Side-chain chemistry at a nanobody interface with a nuclear transport factor 2 family protein

A surface that mixes aromatic rings with charged and polar groups poses a double problem: a binder must cover the nonpolar parts while giving partners to the polar groups it takes out of water. The site considered here, on a nuclear transport factor 2 family protein from Actinomycetota, spreads such a mixture across helices, strands and loops. The binder is a nanobody, and each step tests a mutation against the baseline, the best design so far. All structures and binding outcomes here are predicted, and none is measured.

The target sequence is: MDQQTTAVDRFLDALRDATIPGCDAWASDAVLDATVPHWRFHARGADAIRATYRQWFADPGRFEELQRQPVPGGEVVRYVLAWTEDGVPHTAHHAHFLGVDGDRIVTDVVLCGGRWPAALMAEMEAADAV

The starting nanobody is: QVQLQESGGGLVQPGSSLRLSCAASGFTFDDYDMHWVRQAPGKGPEWVSIIGGYNGITNYATSVKGRFSISRDNPSKTLYLQMNSLRPEDSAVYYCARAPRGTFDYEIILRHAYRGQGTQVTVSS

Predicted structure:
């Protein structure tokens, strides 16, 4: 029985496990369109995309939240990914619009809400409490 | 231990140029975006510029765009800021900074990055 993982599965596993350099999830001509706080940029080609995500997700972690929604031609993914960096817990808050062709991601539109250390998360929680 | 050491500041006249350096150690320099931030007396800190580790992407605060140029030399673990056409309002202590990986939010950069002792830049006639 087939236990094949999809390109999106392999991408999400590589983010969580910090195994991006070996991840084959992208088409060779895939495009990342990244919107982050104060900035927007593109990475063109699978190697450039790996270089970006390798830098962003270099420490193994876990998904604290993960929501996946199939759509025509791909998938929408939203997550909170937690990791420890320099002994400090962090979270990343991302949404992706992923276009898929065959078993490869061809487009990745990522919206980054932030990458927050524990101290900032504590401030947000305190402010959100009445 | 993360260590950052800025140098190259000084007292110069308006219109002059300076090149700041930042020697980095205690971490995998190539893996991190590097930043310049500055703080003038009696003011809050101000983000100045970023350069990406692997992707080499740069950006600048509007107040310095076109006049300042950030660069890095990964083999020597050194970050640079070339400051041209200096103005009195550029006077500040300049810090290089290392934020958490992939951080672009400058509240995080200004409040949570590692930074050095800083180097003073004074622009006056």
């Amino acid at each position: 029985m087939d236990q094949q993982t999809t390109a999106v599965d392999r991408f999400l596993d590589a983010l969580r496990d910090a195994t991006i350099p070996g991840c084959d999830a992208w088409a060779s001509d895939a495009v990342l369109d990244a919107t982050v706080p104060h900035w927007r940029f593109h990475a063109r080609g699978a190697d450039a995309i790996r270089a970006t995500y390798r830098q962003w997700f270099a420490d193994p972690g876990r998904f604290e939240e993960l929501q996946r929604q199939p759509v025509p031609g791909g998938e929408v993914v939203r997550y909170v990914l937690a990791w420890t960096e320099d002994g400090v817990p962090h979270t990343a808050h991302h949404a992706h619009f992923l276009g898929v062709d065959g078993d490869r991601i061809v487009t990745d539109v990522v919206l980054c809400g932030g990458r927050w250390p524990a101290a900032l998360m504590a401030e947000m929680e305190a402010a959100d409490a009445v | 231990q993360v260590q950052l050491q800025e140098s190259g500041g000084g007292l110069v006249q308006p219109g002059s140029s300076l090149r700041l350096s930042c020697a980095a150690s205690g971490f995998t320099f190539d893996d991190y975006d590097m930043h310049w931030v500055r703080q003038a007396p009696g003011k809050g800190p101000e983000w100045v510029s970023i350069i990406g580790g692997y992707n080499g992407i740069t950006n600048y605060a509007t107040s310095v765009k076109g006049r300042f140029s950030i660069s890095r030399d990964n083999p020597s673990k050194t970050l640079y800021l070339q400051m041209n056409s200096l103005r009195p309002e550029d006077s500040a202590v300049y810090y290089c900074a290392r934020a958490p990986r992939g951080t672009f939010d400058y509240e995080i950069i200004l409040r949570h990055a590692y930074r050095g002792q800083g180097t003073q830049v004074t622009v006056s006639s």

Numbering runs sequentially along each chain and follows no antibody scheme. In the starting model, the binder's CDR1 loop reaches target Q55, CDR2 lies against target W39, F41, R54 and Q55, and CDR3 spans aromatic and acidic parts of the site.

The first step, Y32H in CDR1, scores below the baseline. The tyrosine only grazes target Q55, E85 and D86, and with histidine the complex cannot be placed reliably. Such light contacts do not readily explain the loss.

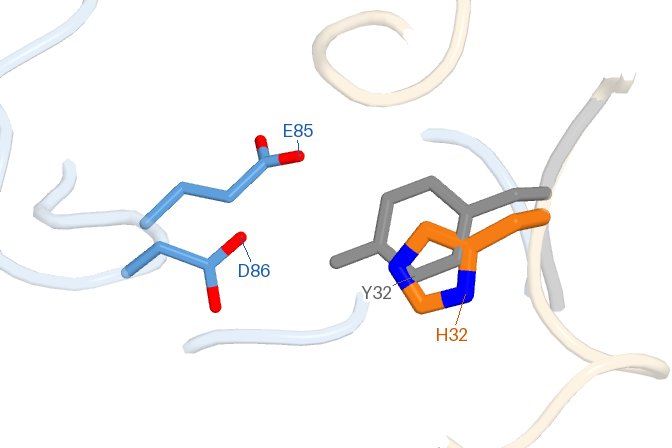
Binder mutation Y32H is shown near target E85 and D86, with the old side chain gray, the new one orange and target residues blue. Dashes in these pictures mark polar contacts in a single prediction; the text follows the consensus of the predictions, so the two can differ.

With R101G in CDR3, computed binding goes down sharply. The arginine forms salt bridges with target D59 and E85 and lies against Q55, A58 and E85, while its backbone hydrogen-bonds to target E85 and R115. The variant has no dependable bound arrangement, probably because glycine removes both the positive charge and the long side chain while loosening the loop.

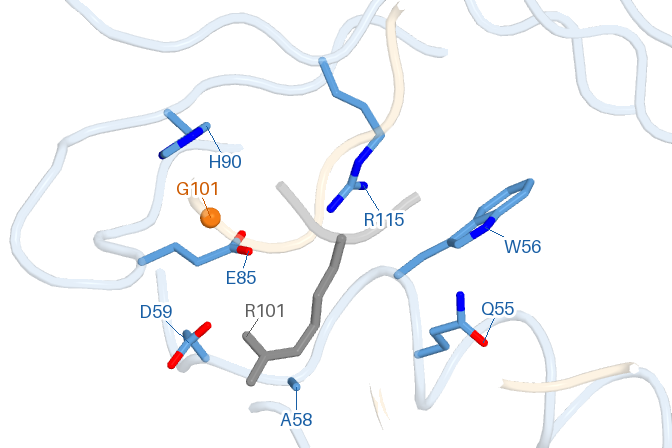
The R101G variant is laid onto the earlier design's pose, among target residues including Q55, D59, E85 and R115.

N59Y in CDR2 is predicted to be harmful. The asparagine rests against target W39, whereas the tyrosine variant has an uncertain position on the target. Although aromatic rings often pair well, there may be too little room for one here.

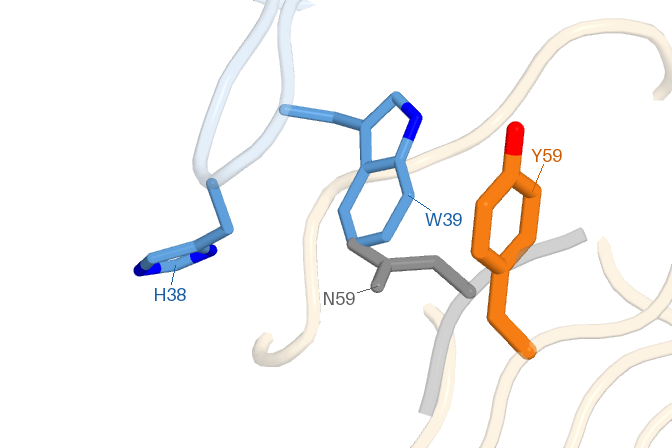
N59Y is shown beside target H38 and W39.

For Y106N in CDR3, predicted affinity is lower. The tyrosine lies against target H38, and its replacement leaves the binding mode unresolved. A short amide plausibly cannot supply the broad face that a ring offers the histidine.

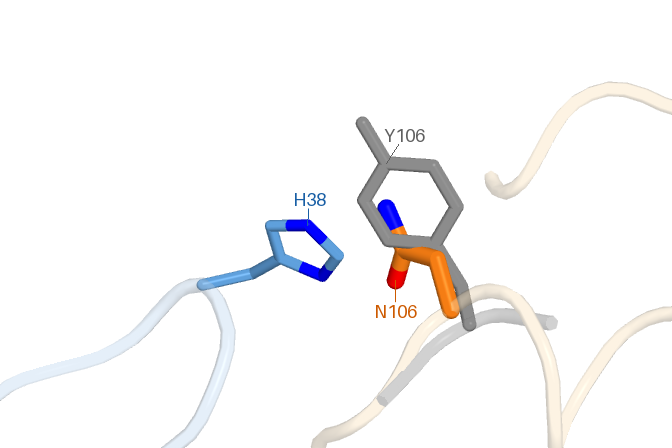
Y106N is shown next to target H38.

T103I, also in CDR3, scores far below the baseline. The threonine makes only marginal contact with target R115, and isoleucine yields no trustworthy complex. Exchanging a hydroxyl for more hydrocarbon may be costly beside the target's polar groups.

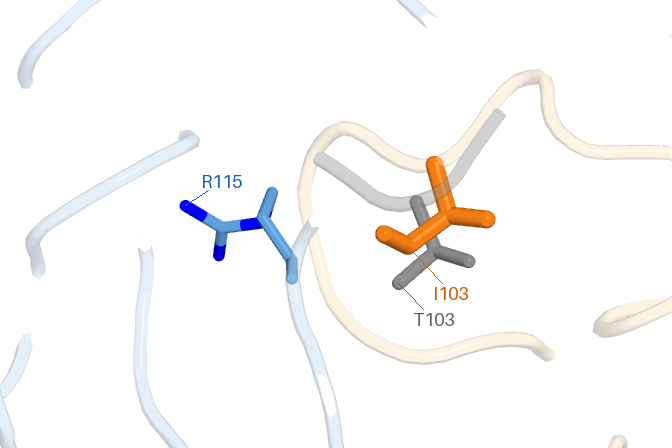
T103I is shown with target R115.

Computed binding goes up with T103N at the same position. Where threonine hardly reaches target R115, asparagine forms a hydrogen bond to that residue's backbone. Together with the isoleucine result, this suggests that the position rewards a polar group long enough to reach the main chain. T103N is carried into the baseline.

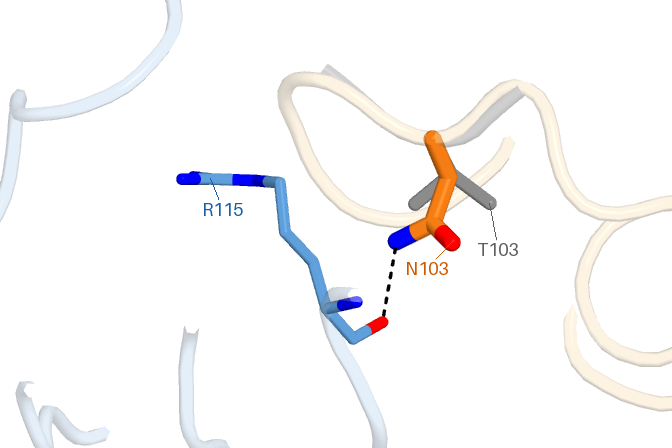
T103N is shown with target R115.

H112Y, toward the end of CDR3, is predicted to be helpful. Histidine touches target P117, and tyrosine keeps that contact while extending to L120 in the adjoining helix, although binder P100 eases away from target H90. The larger ring probably covers this nonpolar patch more fully. The baseline becomes T103N+H112Y.

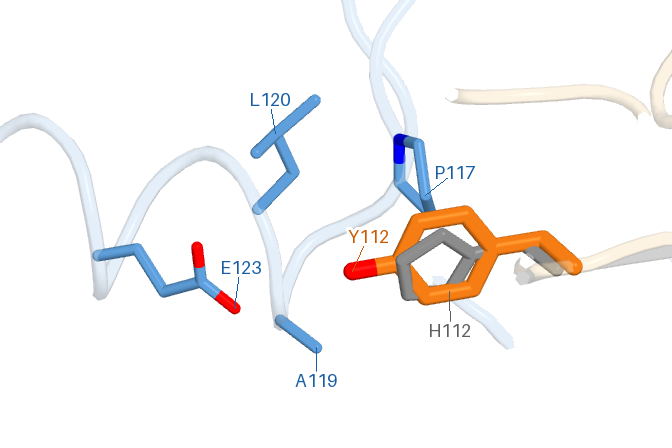
H112Y is shown alongside target P117, A119, L120 and E123.

Predicted affinity is lower after Y54F in CDR2. Tyrosine lies against target A51, R54 and Q55 and hydrogen-bonds to Q55 through its backbone, but phenylalanine retains only A51. Hydrogen bonds from binder G53 to target Q55 and binder N55 to target T52 also disappear, as does the contact of binder I50 with target W39, while the backbone of binder D31 gains a bond to Q55. Removing the hydroxyl appears to change how the whole loop sits.

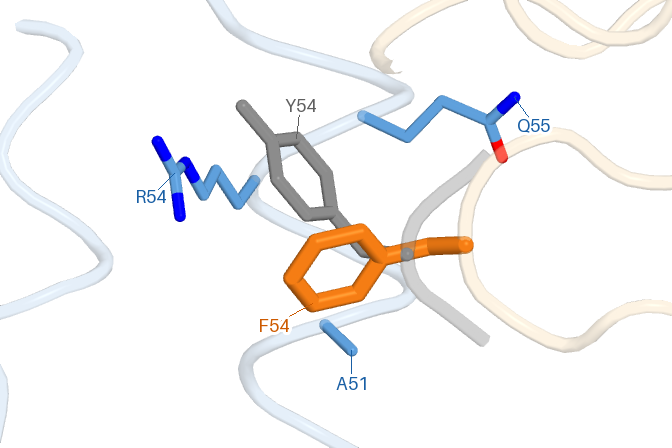
Y54F is shown against target A51, R54 and Q55.

P100S in CDR3 scores below the baseline. Proline only brushes target E85 and H90; serine sits closer to H90, and binder R101 regains a salt bridge to target E85 that the baseline had lost. However, the backbone bonds from binder G53 and Y54 to target Q55 give way to one from binder D31, and Y54 leaves target R54. Proline's rigidity may help maintain the fit beyond its own loop.

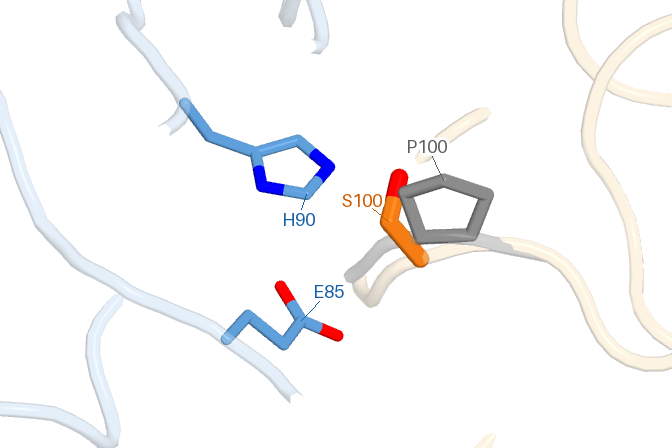
P100S is shown near target E85 and H90.

G102Q is predicted to be very harmful. This CDR3 glycine lies just within reach of target W56 and R115, and the glutamine variant finds no convincing placement. The loop may need either the clearance or the unusual backbone angles that glycine allows.

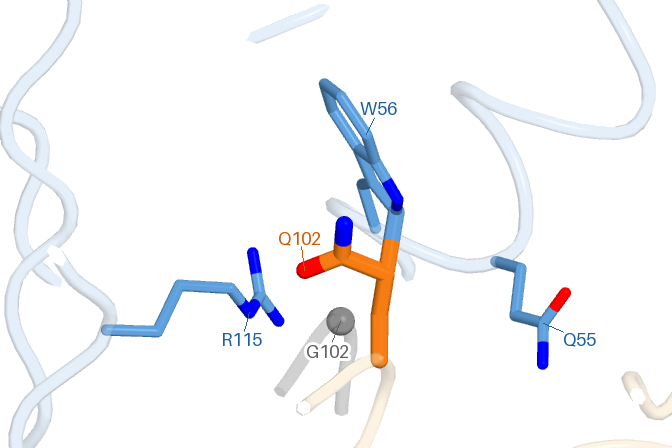
G102Q is shown among target Q55, W56 and R115.

With A99L, near the start of CDR3, computed binding goes down steeply. Alanine scarcely meets target E85, and leucine gives no reliable model of the complex. The contacts leave this unexplained, though added bulk could disturb the binder's own loop.

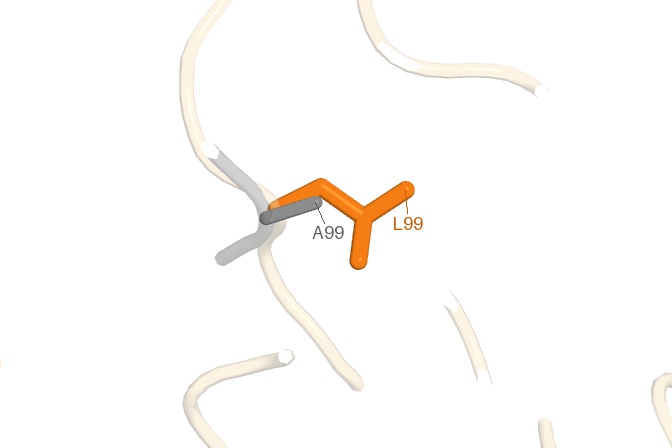
A99L is shown with no target residue close enough to be drawn.

Predicted affinity is much lower for I108Y in CDR3. In the current baseline, isoleucine nestles against target W116 and L120, while the tyrosine variant cannot be positioned with confidence. A long, flat ring with a polar tip probably fits poorly where a compact aliphatic group sits.

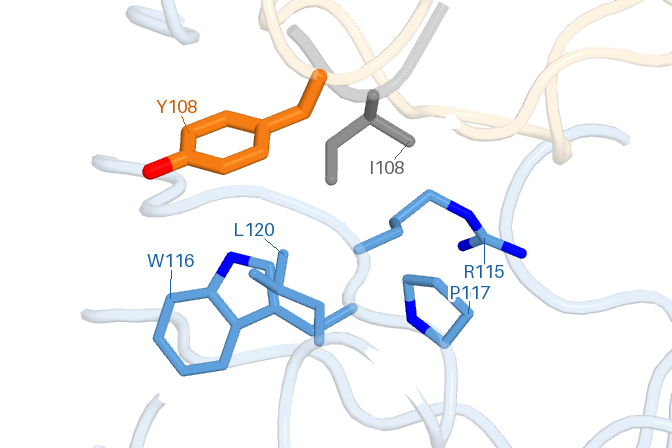
I108Y is shown beside target R115, W116, P117 and L120.

D33E in CDR1 scores above the baseline. Both acids hydrogen-bond to target Q55, so the contact changes lie elsewhere: binder R101 recovers its salt bridge with target E85, and binder F104 loses contact with target F41. The extra methylene may preserve the bond to Q55 while letting CDR3 settle differently. The baseline is now D33E+T103N+H112Y.

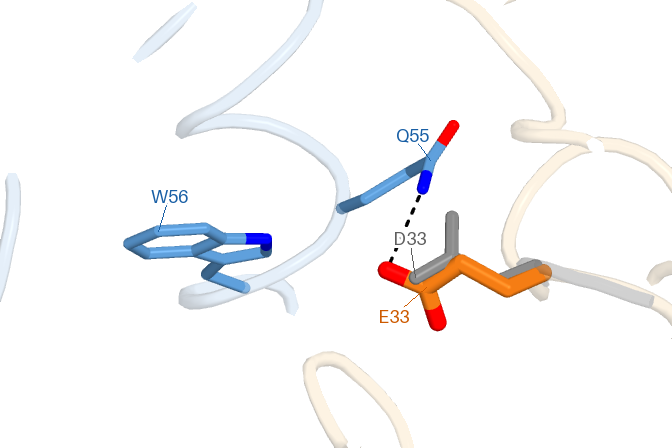
D33E is shown with target Q55 and W56.

P100R is predicted to be strongly harmful. Arginine presses against target E85 and H90, which proline only skims, and binder Y112 gains contact with target A119. Meanwhile, binder N55 loses target A51 and its hydrogen bond to T52, and binder F104 separates from target W56. As with serine, closer local contact seems to come at the expense of the wider fit, even with a positive charge placed near an acid.

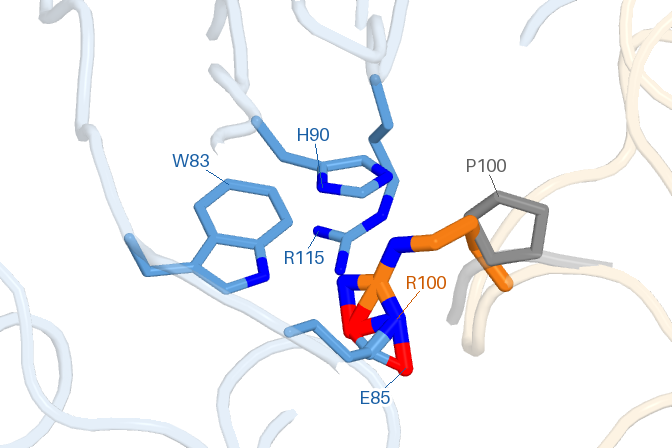
P100R is shown among target W83, E85, H90 and R115.

Computed binding goes down with Y112P. Tyrosine covers target P117 and L120, whereas proline makes no lasting contact with the target. Binder G102 gains a backbone bond to target R115, and binder F104 and I108 pick up target P37 and P117 respectively, but binder R101 no longer lies against target Q55. The gains apparently fail to make up for the missing ring.

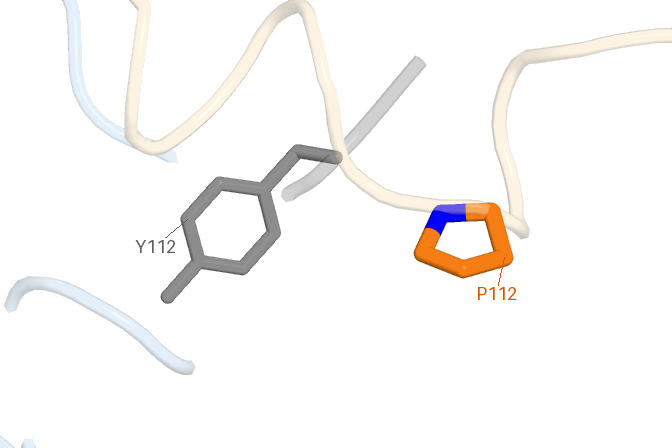
Y112P is shown with the old binder laid onto the new pose and no target residue close enough to be drawn.

The best design overall is D33E+T103N+H112Y, which scores far above the starting nanobody and has a confidently predicted interface. Its sequence is: QVQLQESGGGLVQPGSSLRLSCAASGFTFDDYEMHWVRQAPGKGPEWVSIIGGYNGITNYATSVKGRFSISRDNPSKTLYLQMNSLRPEDSAVYYCARAPRGNFDYEIILRYAYRGQGTQVTVSS

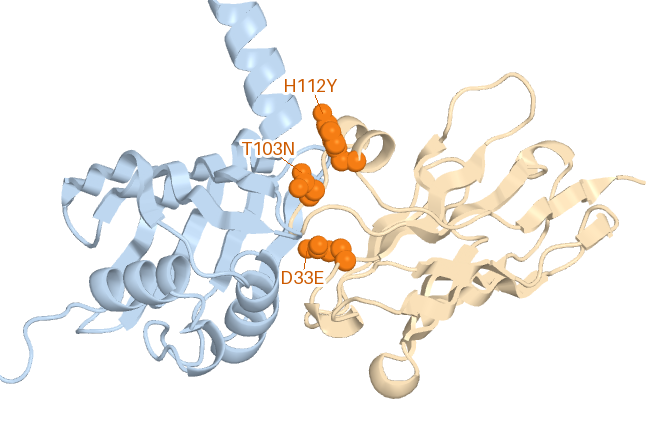
The whole final complex is shown with the target pale blue, the binder pale orange and the side chains that differ from the start as orange spheres.

The predictions favor a binder that matches this target's polar groups with suitable charge and reach: arginine at 101 for target D59 and E85, glutamate at 33 for target Q55, and asparagine at 103 for the backbone of target R115. On the nonpolar patch around target P117 and L120 they favor tyrosine at 112 and isoleucine at 108, with further tyrosines at 106 against target H38 and at 54 against the helix bearing Q55. The model also sets binder I50, I57 and F104 around target W39, and pairs binder R98 and R111 with target D86 and E123 respectively, although no step tests these positions.

The changes to avoid in the binder, according to the same predictions, are added bulk at A99, G102, N59 or I108, a hydrophobic residue at 103, removal of the R101 side chain, and replacement of P100 or the tyrosines at 32, 54, 106 and 112. Small or rigid CDR3 residues deserve particular care even where they hardly meet the target, since they probably hold the contacting side chains in place.